Engineer: The target is a PIN domain-containing protein from Halobacteriales: MSERHAPDPTRVVADADVLAADLLVGGAARDTMDVLRSHSWLELVATEPLLEATRGVVESLADRALADEWRAAVDDLAVVVEQPPDDRPVLAAAYRGNASQIVTFDERLRSAEAGATLRDHFEVSVRSPEAFLAVVDPAALYELAFEGSYPGPDREPR

The starting design is a 64-residue minibinder: MDDDDDDDYSFKEIDIRVFRALLKEAKKNGGKLDPKMLPLGLKLFKEIYGDDYDALIEFLEEFQ

Predicted starting complex, target first:
Amino acid sequence: MSERHAPDPTRVVADADVLAADLLVGGAARDTMDVLRSHSWLELVATEPLLEATRGVVESLADRALADEWRAAVDDLAVVVEQPPDDRPVLAAAYRGNASQIVTFDERLRSAEAGATLRDHFEVSVRSPEAFLAVVDPAALYELAFEGSYPGPDREPR
Amino acid sequence: MDDDDDDDYSFKEIDIRVFRALLKEAKKNGGKLDPKMLPLGLKLFKEIYGDDYDALIEFLEEFQ
């Protein structure tokens, strides 16, 4: 048993499905990523396998040029943490990066049973993009993580 | 025995979830897929359902 990792309220993992939908579809996935991109202190946490799976899907659905452009952009945005060989990418990202939230379309990860299991190991919220958008409060997150008043968004979202 | 079924990150699993996200957007827009998204929708359909022609016709009738 390693040391417990208190979740960082400013760290969020987006699953490969959300990352791909942000680029290819729009909607709640894009709105989710716009929240992250418009706040320099909100950090997207990822692992190499997570990002590569997303790049592969983008290449398969569109083309290599777009996939490579996406990968370069996300490399400038993400905090990449180590993934042990036996870990699943989303859970590894959240655990190793002390993420407070996982945003995913994966129903299995969002189930009540999965939530109970995750809480036995570390504190993390798992939400769909729509649920994340319904509850995200950047002002509250800022004031939880920092001294002083929330300054508003400080970056262009795209 | 089950060493190949632990790839929860298969392209097909991700494709299905992206496709559902696309269909959700179509429902918000009056049940119609944005014409610019049709190539993506067809690509996703083929990756998920292959050459199931009857299902393709149903997809086109519902979202066009």
């Amino acid at each position: 048993m390693s040391e417990r990792h208190a979740p960082d309220p400013t760290r969020v993992v987006a699953d490969a499905d959300v990352l791909a939908a942000d680029l290819l579809v729009g909607g709640a996935a894009r709105d989710t990523m716009d929240v992250l991109r418009s706040h320099s202190w909100l950090e997207l946490v990822a692992t190499e396998p997570l990002l590569e799976a997303t790049r592969g899907v983008v290449e398969s659905l569109a083309d290599r040029a777009l996939a490579d452009e996406w990968r370069a952009a996300v490399d400038d945005l993400a905090v990449v943490v180590e993934q042990p060989p036996d870990d699943r990418p989303v859970l590894a990202a959240a655990y190793r990066g002390n993420a407070s939230q996982i945003v995913t379309f994966d129903e299995r990860l969002r189930s009540a049973e999965a939530g109970a299991t995750l809480r036995d190991h570390f504190e993390v919220s798992v939400r769909s993009p729509e649920a994340f958008l319904a509850v995200v409060d950047p002002a509250a997150l800022y004031e939880l993580a920092f001294e002083g008043s929330y300054p508003g968004p400080d970056r262009e979202p795209r | 025995m089950d060493d190949d079924d632990d790839d929860d990150y298969s392209f097909k699993e991700i494709d299905i979830r992206v496709f559902r996200a696309l269909l959700k957007e179509a429902k918000k827009n009056g049940g119609k897929l944005d014409p610019k998204m049709l190539p993506l929708g067809l690509k996703l359909f083929k990756e998920i359902y292959g050459d199931d022609y009857d299902a393709l016709i149903e997809f086109l009738e519902e979202f066009q």

How does it sit?

Analyst: Every structure and outcome here is a computed prediction, with nothing measured in an assay. On the binder's first helix, Y9 hydrogen-bonds to target D15, F11 and I14 lie against target V57, and R17 forms salt bridges with target D15, D17 and D106. Further along, binder A21, L22 and E25 meet target F105, V25 and G27 respectively, and K24 pairs with target E130. From the second helix, L40, K43 and L44 gather around target L61.

Engineer: What's the likely effect of Y9->P + F11->A + I16->K + E47->G?

Analyst: Likely no real change, so the parent sequence stays. Binder positions 9 and 11 lose their contacts, and 16 and 47 had little to lose. The pose shifts and binder K43 gains a hydrogen bond to the backbone of target S60, which may compensate.

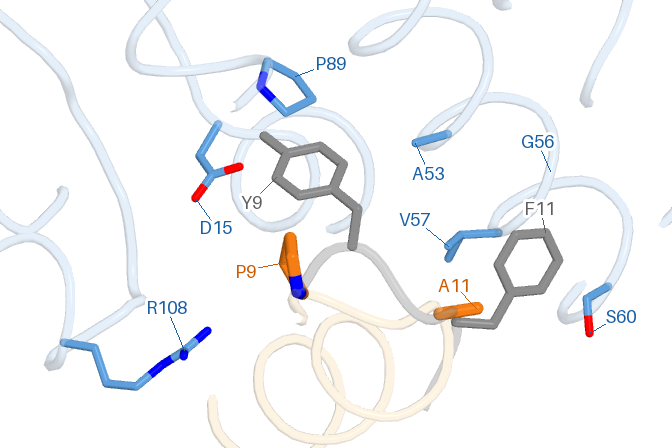
Y9->P and F11->A near target D15, A53 and V57, with old side chains gray, new ones orange and target residues blue. These views use one predicted model apiece and draw its polar contacts as dashes; the text goes by what most predictions agree on, which may be fewer bonds.

Engineer: Does predicted binding survive D8->Y + Y9->H + M37->V + K43->T intact?

Analyst: No, it weakens. Binder H9 keeps none of the tyrosine's contacts, and Y8 finds no partner. V37 reaches target L61, but T43 and L44 lose it. A new salt bridge from binder K36 to target D63 apparently falls short of covering the losses.

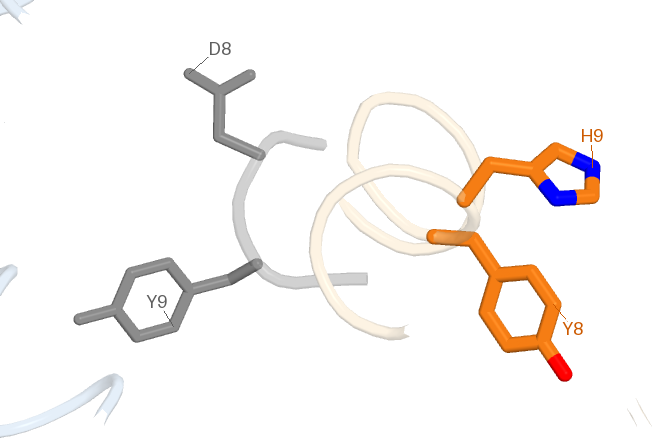
Y9->H and D8->Y, with the old binder laid onto the new pose.

Engineer: What does Y9->W do to binding?

Analyst: It sharply weakens predicted binding, leaving no reliable pose. The tyrosine nestled against target A16, L50, A53 and P89 while bonding to D15. Tryptophan is larger and lacks the hydroxyl, so it may fit that spot poorly.

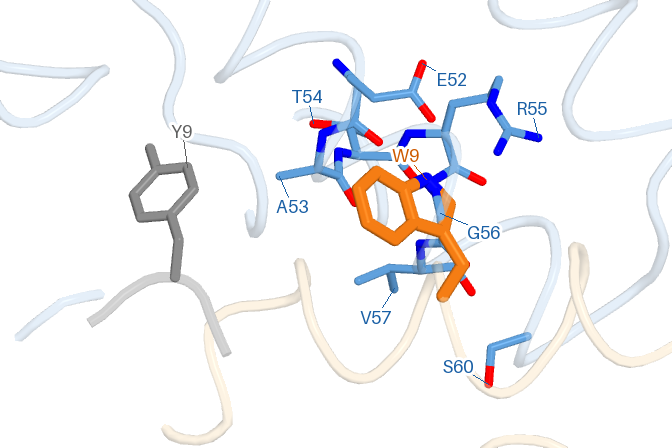
Y9->W laid onto the parent's pose, near target A53, G56 and V57.

Engineer: Rate D8->K as positive, negative, or null for affinity.

Analyst: Strongly negative, most likely, and the model cannot place the binder with confidence. Binder D8, in a loop, only grazed target R88. Turning it positive could repel that arginine, though so faint a contact hardly explains the size of the drop.

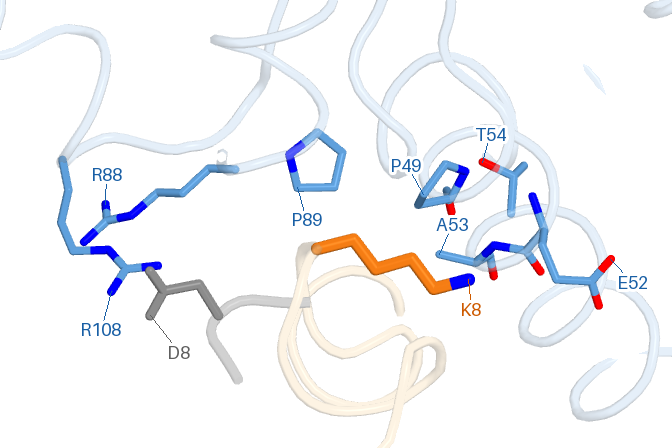
D8->K laid onto the parent's pose, near target R88, P89 and R108.

Engineer: Does R17->M hurt the binder's binding?

Analyst: Yes, it is predicted to hurt badly. Methionine still rests against target D17, F105 and D106, but cannot form the arginine's salt bridges. The pose shifts, and binder E13 pairs with target R108. Filling the space evidently isn't enough beside these aspartates.

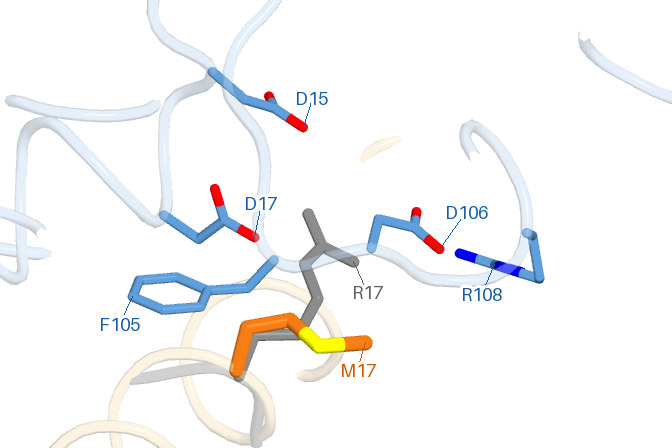
R17->M among target D15, D17, F105, D106 and R108.

Engineer: What's the likely effect of I14->L + R17->Q + L22->I + E47->Y?

Analyst: Likely a large loss in binding. Binder L14 trades target D17 for A53, I22 spreads across target A21, L24 and V25, and Y47 makes no lasting contact. Neutral Q17 only skims the aspartates. The missing salt bridges are my main suspect, though the edits can't be separated.

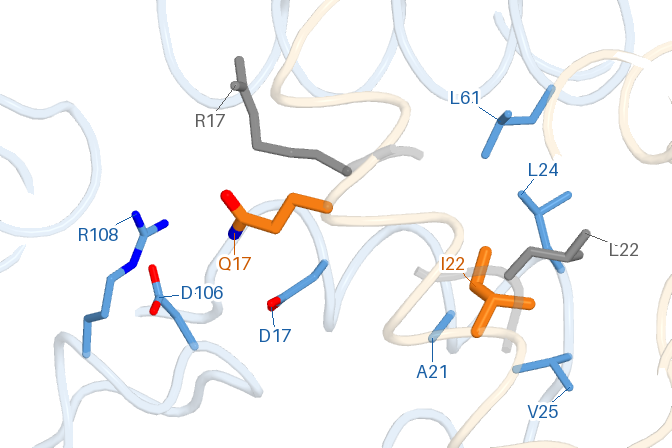
R17->Q and L22->I near target D17, V25 and D106, with the old binder laid onto the new pose.

Engineer: Does predicted binding survive L22->N intact?

Analyst: No, it falls steeply, and no dependable pose remains. Binder L22 made a hydrophobic contact with target V25. Asparagine is shorter and polar, probably a poor partner for a valine.

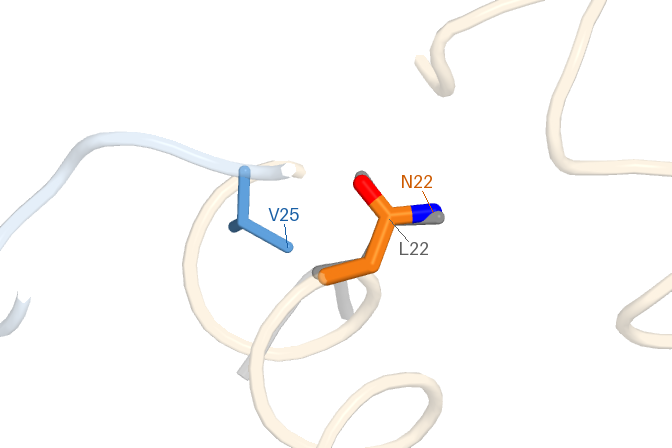
L22->N beside target V25.

Engineer: What does L22->P do to binding?

Analyst: It greatly weakens predicted binding, again without a trustworthy pose. Proline lacks leucine's reach toward target V25, and with no backbone amide hydrogen it may also distort the binder's first helix.

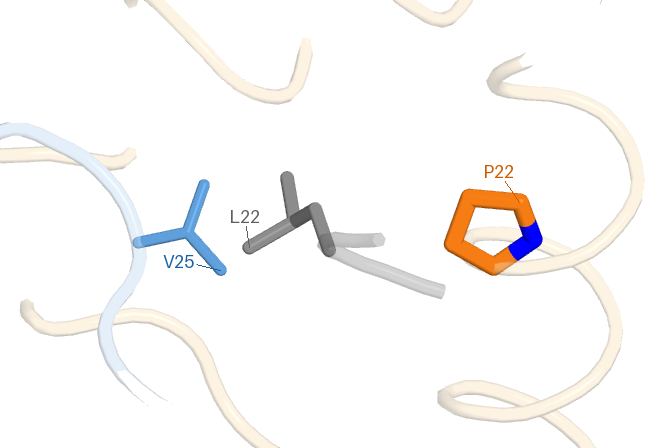
L22->P laid onto the parent's pose, beside target V25.

Engineer: Rate R17->K as positive, negative, or null for affinity.

Analyst: Heavily negative, most likely, with the binder's placement left uncertain. Lysine keeps the charge, so charge alone seems insufficient. Arginine's broad, flat guanidinium group can probably span target D15, D17 and D106 in a way that a single amine cannot.

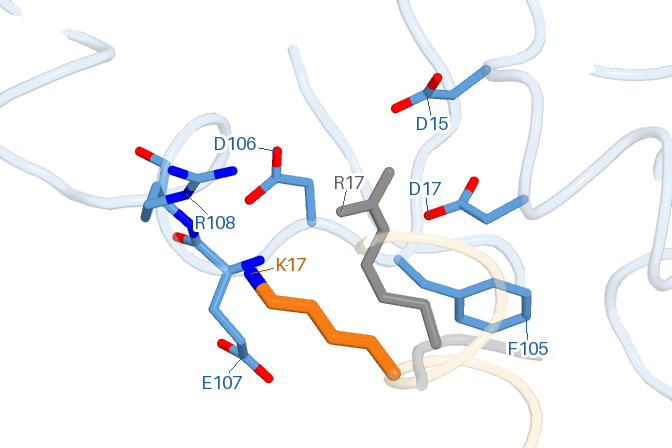
R17->K laid onto the parent's pose, near target D15, D17 and D106.

Engineer: Does Y9->V hurt the binder's binding?

Analyst: Yes, severely in the prediction, and no convincing pose emerges. Valine can neither bond to target D15 nor match the ring's reach toward L50 and P89. Yet proline here was tolerated alongside other edits in a shifted pose, so the need for tyrosine seems to depend on context.

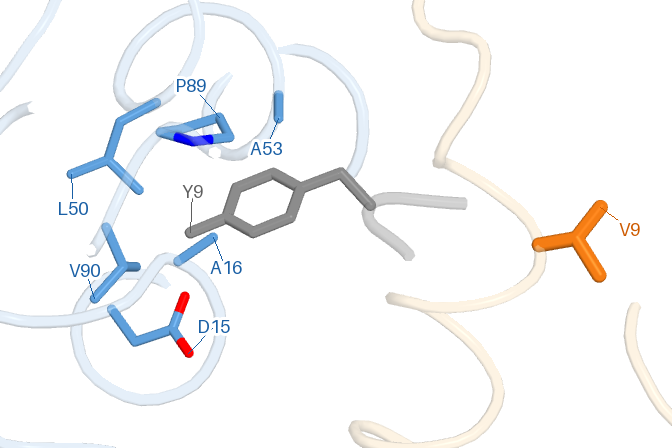
Y9->V laid onto the parent's pose, near target D15, A16, L50 and P89.

Engineer: What's the likely effect of F11->A?

Analyst: Likely a gain in binding, and this design becomes the parent sequence. The phenylalanine pressed on target G56 and V57, whereas alanine just brushes V57. Lost contact doesn't itself explain a gain, but the ring may have been crowding the target's helix.

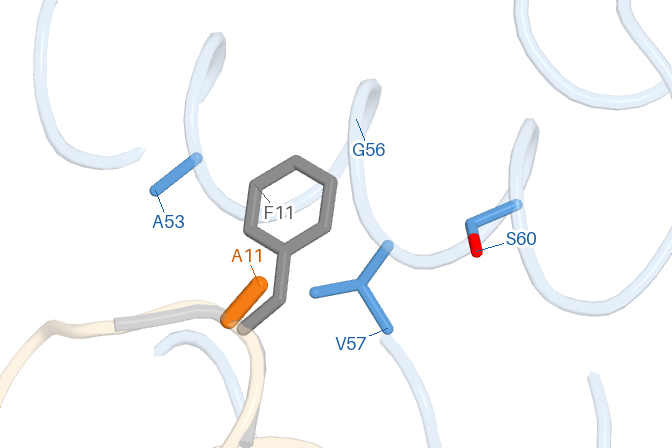
F11->A facing target A53, G56, V57 and S60.

Engineer: Does predicted binding survive D8->A + A11->V + M37->A + L44->E intact?

Analyst: No, it drops sharply, with no credible pose. In the new parent, binder D8 forms salt bridges with target R88 and R108, which alanine cannot. E44 puts a charge where leucine met target L61, V11 restores some bulk, and A37 shortens a side chain that grazed target L24 and V25. Any of these could contribute.

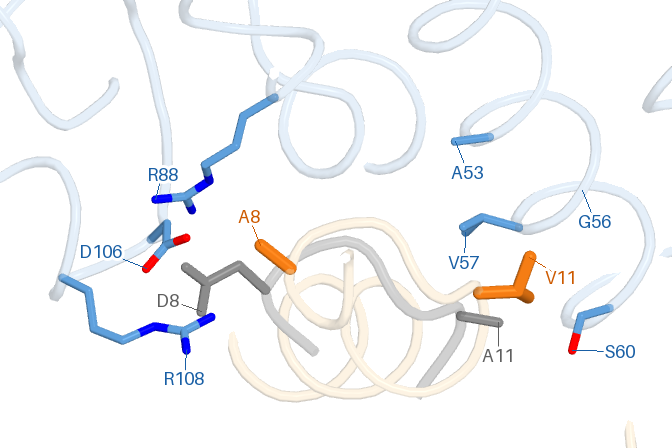
D8->A and A11->V near target V57, R88 and R108.

Engineer: What does D4->Y do to binding?

Analyst: Nothing notable; predicted binding holds steady, and the parent sequence stays. Neither residue makes a lasting target contact from this binder loop.

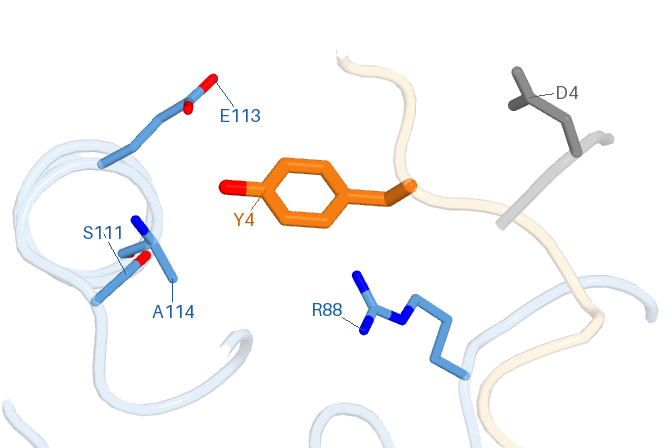
D4->Y near target R88, S111 and E113, with the old binder laid onto the new pose.

Engineer: Rate M37->H as positive, negative, or null for affinity.

Analyst: Null, most likely, so it isn't adopted. Methionine only grazed target L24 and V25, while histidine leans on V25 and hydrogen-bonds to its backbone. The cost of shielding polar groups from water may cancel the benefit.

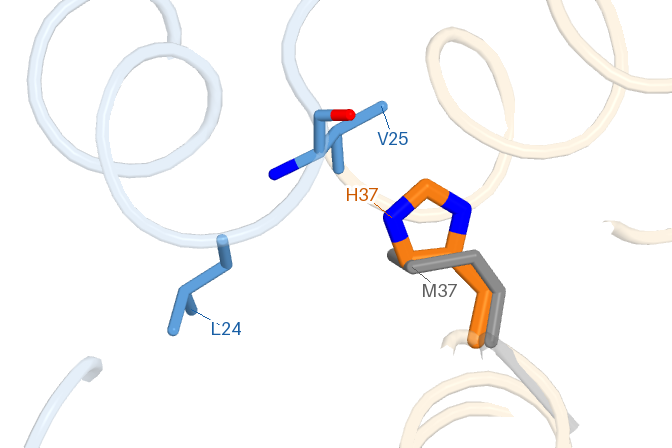
M37->H beside target L24 and V25.

Engineer: Does M1->S + D4->Y + D15->M + M37->H hurt the binder's binding?

Analyst: No, it is predicted to help, and all these edits enter the parent sequence. Binder S1 and Y4 stay clear of the target, and H37 again bonds to the backbone of target V25. Binder M15 settles onto target V57 and L61, hydrophobic residues that the aspartate hardly reached. Binder Y9, meanwhile, loses its hydrogen bond to target D15. The methionine is a plausible source of the gain, since D4->Y and M37->H did little alone, but no design isolates it.

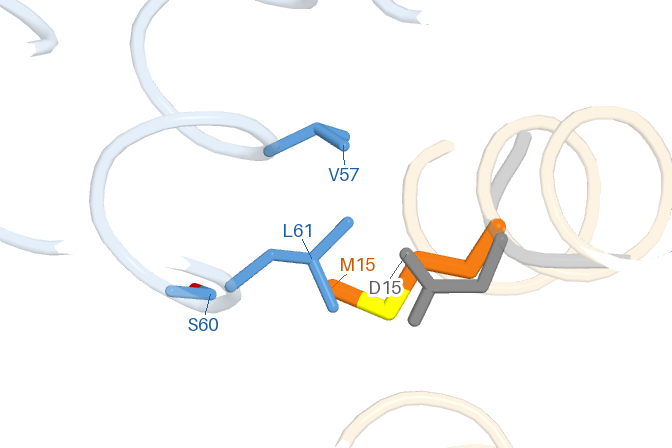
D15->M beside target V57, S60 and L61.

Engineer: What's the likely effect of E13->Q + R17->K + L22->I + H37->W?

Analyst: Likely a major loss in binding. Binder K17 keeps a salt bridge to target D106 but not to D15 or D17, and sits near the like-charged target R108. I22 and W37 both touch target V25, though the backbone hydrogen bond goes, and Q13 touches nothing steadily. Binder Y9 regains its hydrogen bond without rescuing the design. The result fits the earlier loss with R17->K alone.

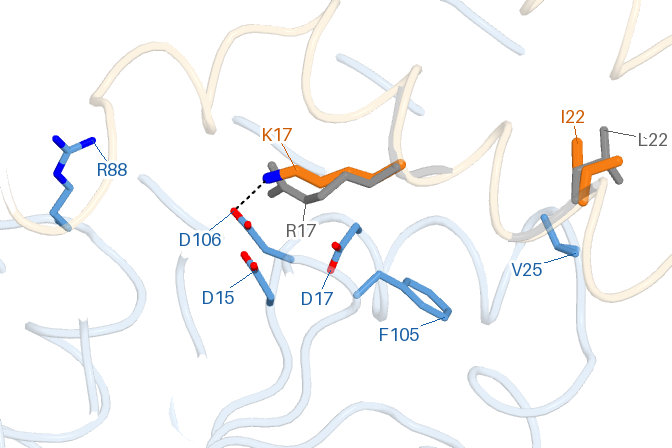
R17->K and L22->I near target D15, D17, V25 and D106.

Engineer: Does predicted binding survive Y4->W + E25->Q + H37->M + L44->Y intact?

Analyst: No, it weakens a great deal. Binder Q25 moves from target G27 to V25, M37 gives up the backbone hydrogen bond, and W4 makes no stable contact. Y44 still meets target L61, and binder V18 joins it, but L40 leaves target L24 and K43 leaves L61. The second helix may be seated less well, though no single edit can be blamed.

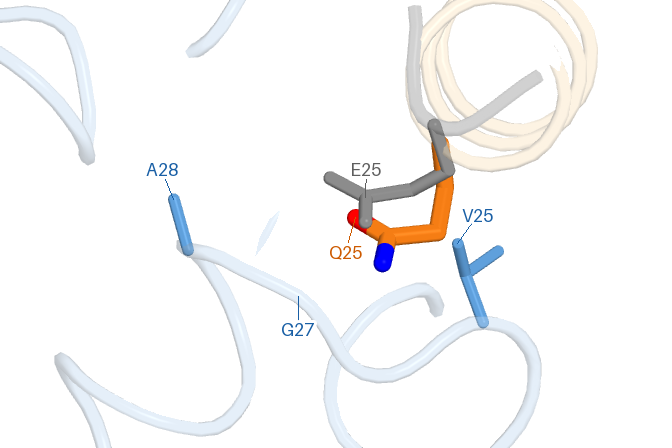
E25->Q near target V25, G27 and A28.

Engineer: Which design comes out best overall?

Analyst: The one carrying M1->S + D4->Y + F11->A + D15->M + M37->H, which has a confidently modelled interface and better predicted binding than the start: SDDYDDDDYSAKEIMIRVFRALLKEAKKNGGKLDPKHLPLGLKLFKEIYGDDYDALIEFLEEFQ

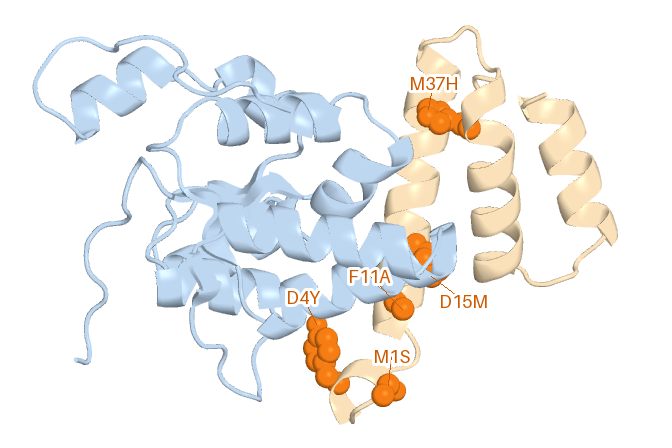
The final complex, with the target pale blue, the binder pale orange and side chains that differ from the start as orange spheres.

Engineer: What does this target want from a binder?

Analyst: The predictions favor arginine at binder position 17, against target D15, D17, D106 and F105. Every design replacing it fares far worse, even with lysine.

They also favor hydrophobic cover for target V25, L24, V57 and L61, supplied by binder L22, I14, M15, L40 and L44, with a small residue at 11. Binder A21 on target F105, K24 paired with target E130, E25 on target G27 and K43 on target L61 complete the interface, though none is tested alone. H37 adds a backbone hydrogen bond with no clear benefit by itself.

Aspartate is the safer choice at binder position 8, near the target's arginines, and tyrosine at 9, although neither is among the final design's main contacts. The predictions argue against lysine at 8, tryptophan or valine at 9, phenylalanine at 11, and asparagine or proline at 22.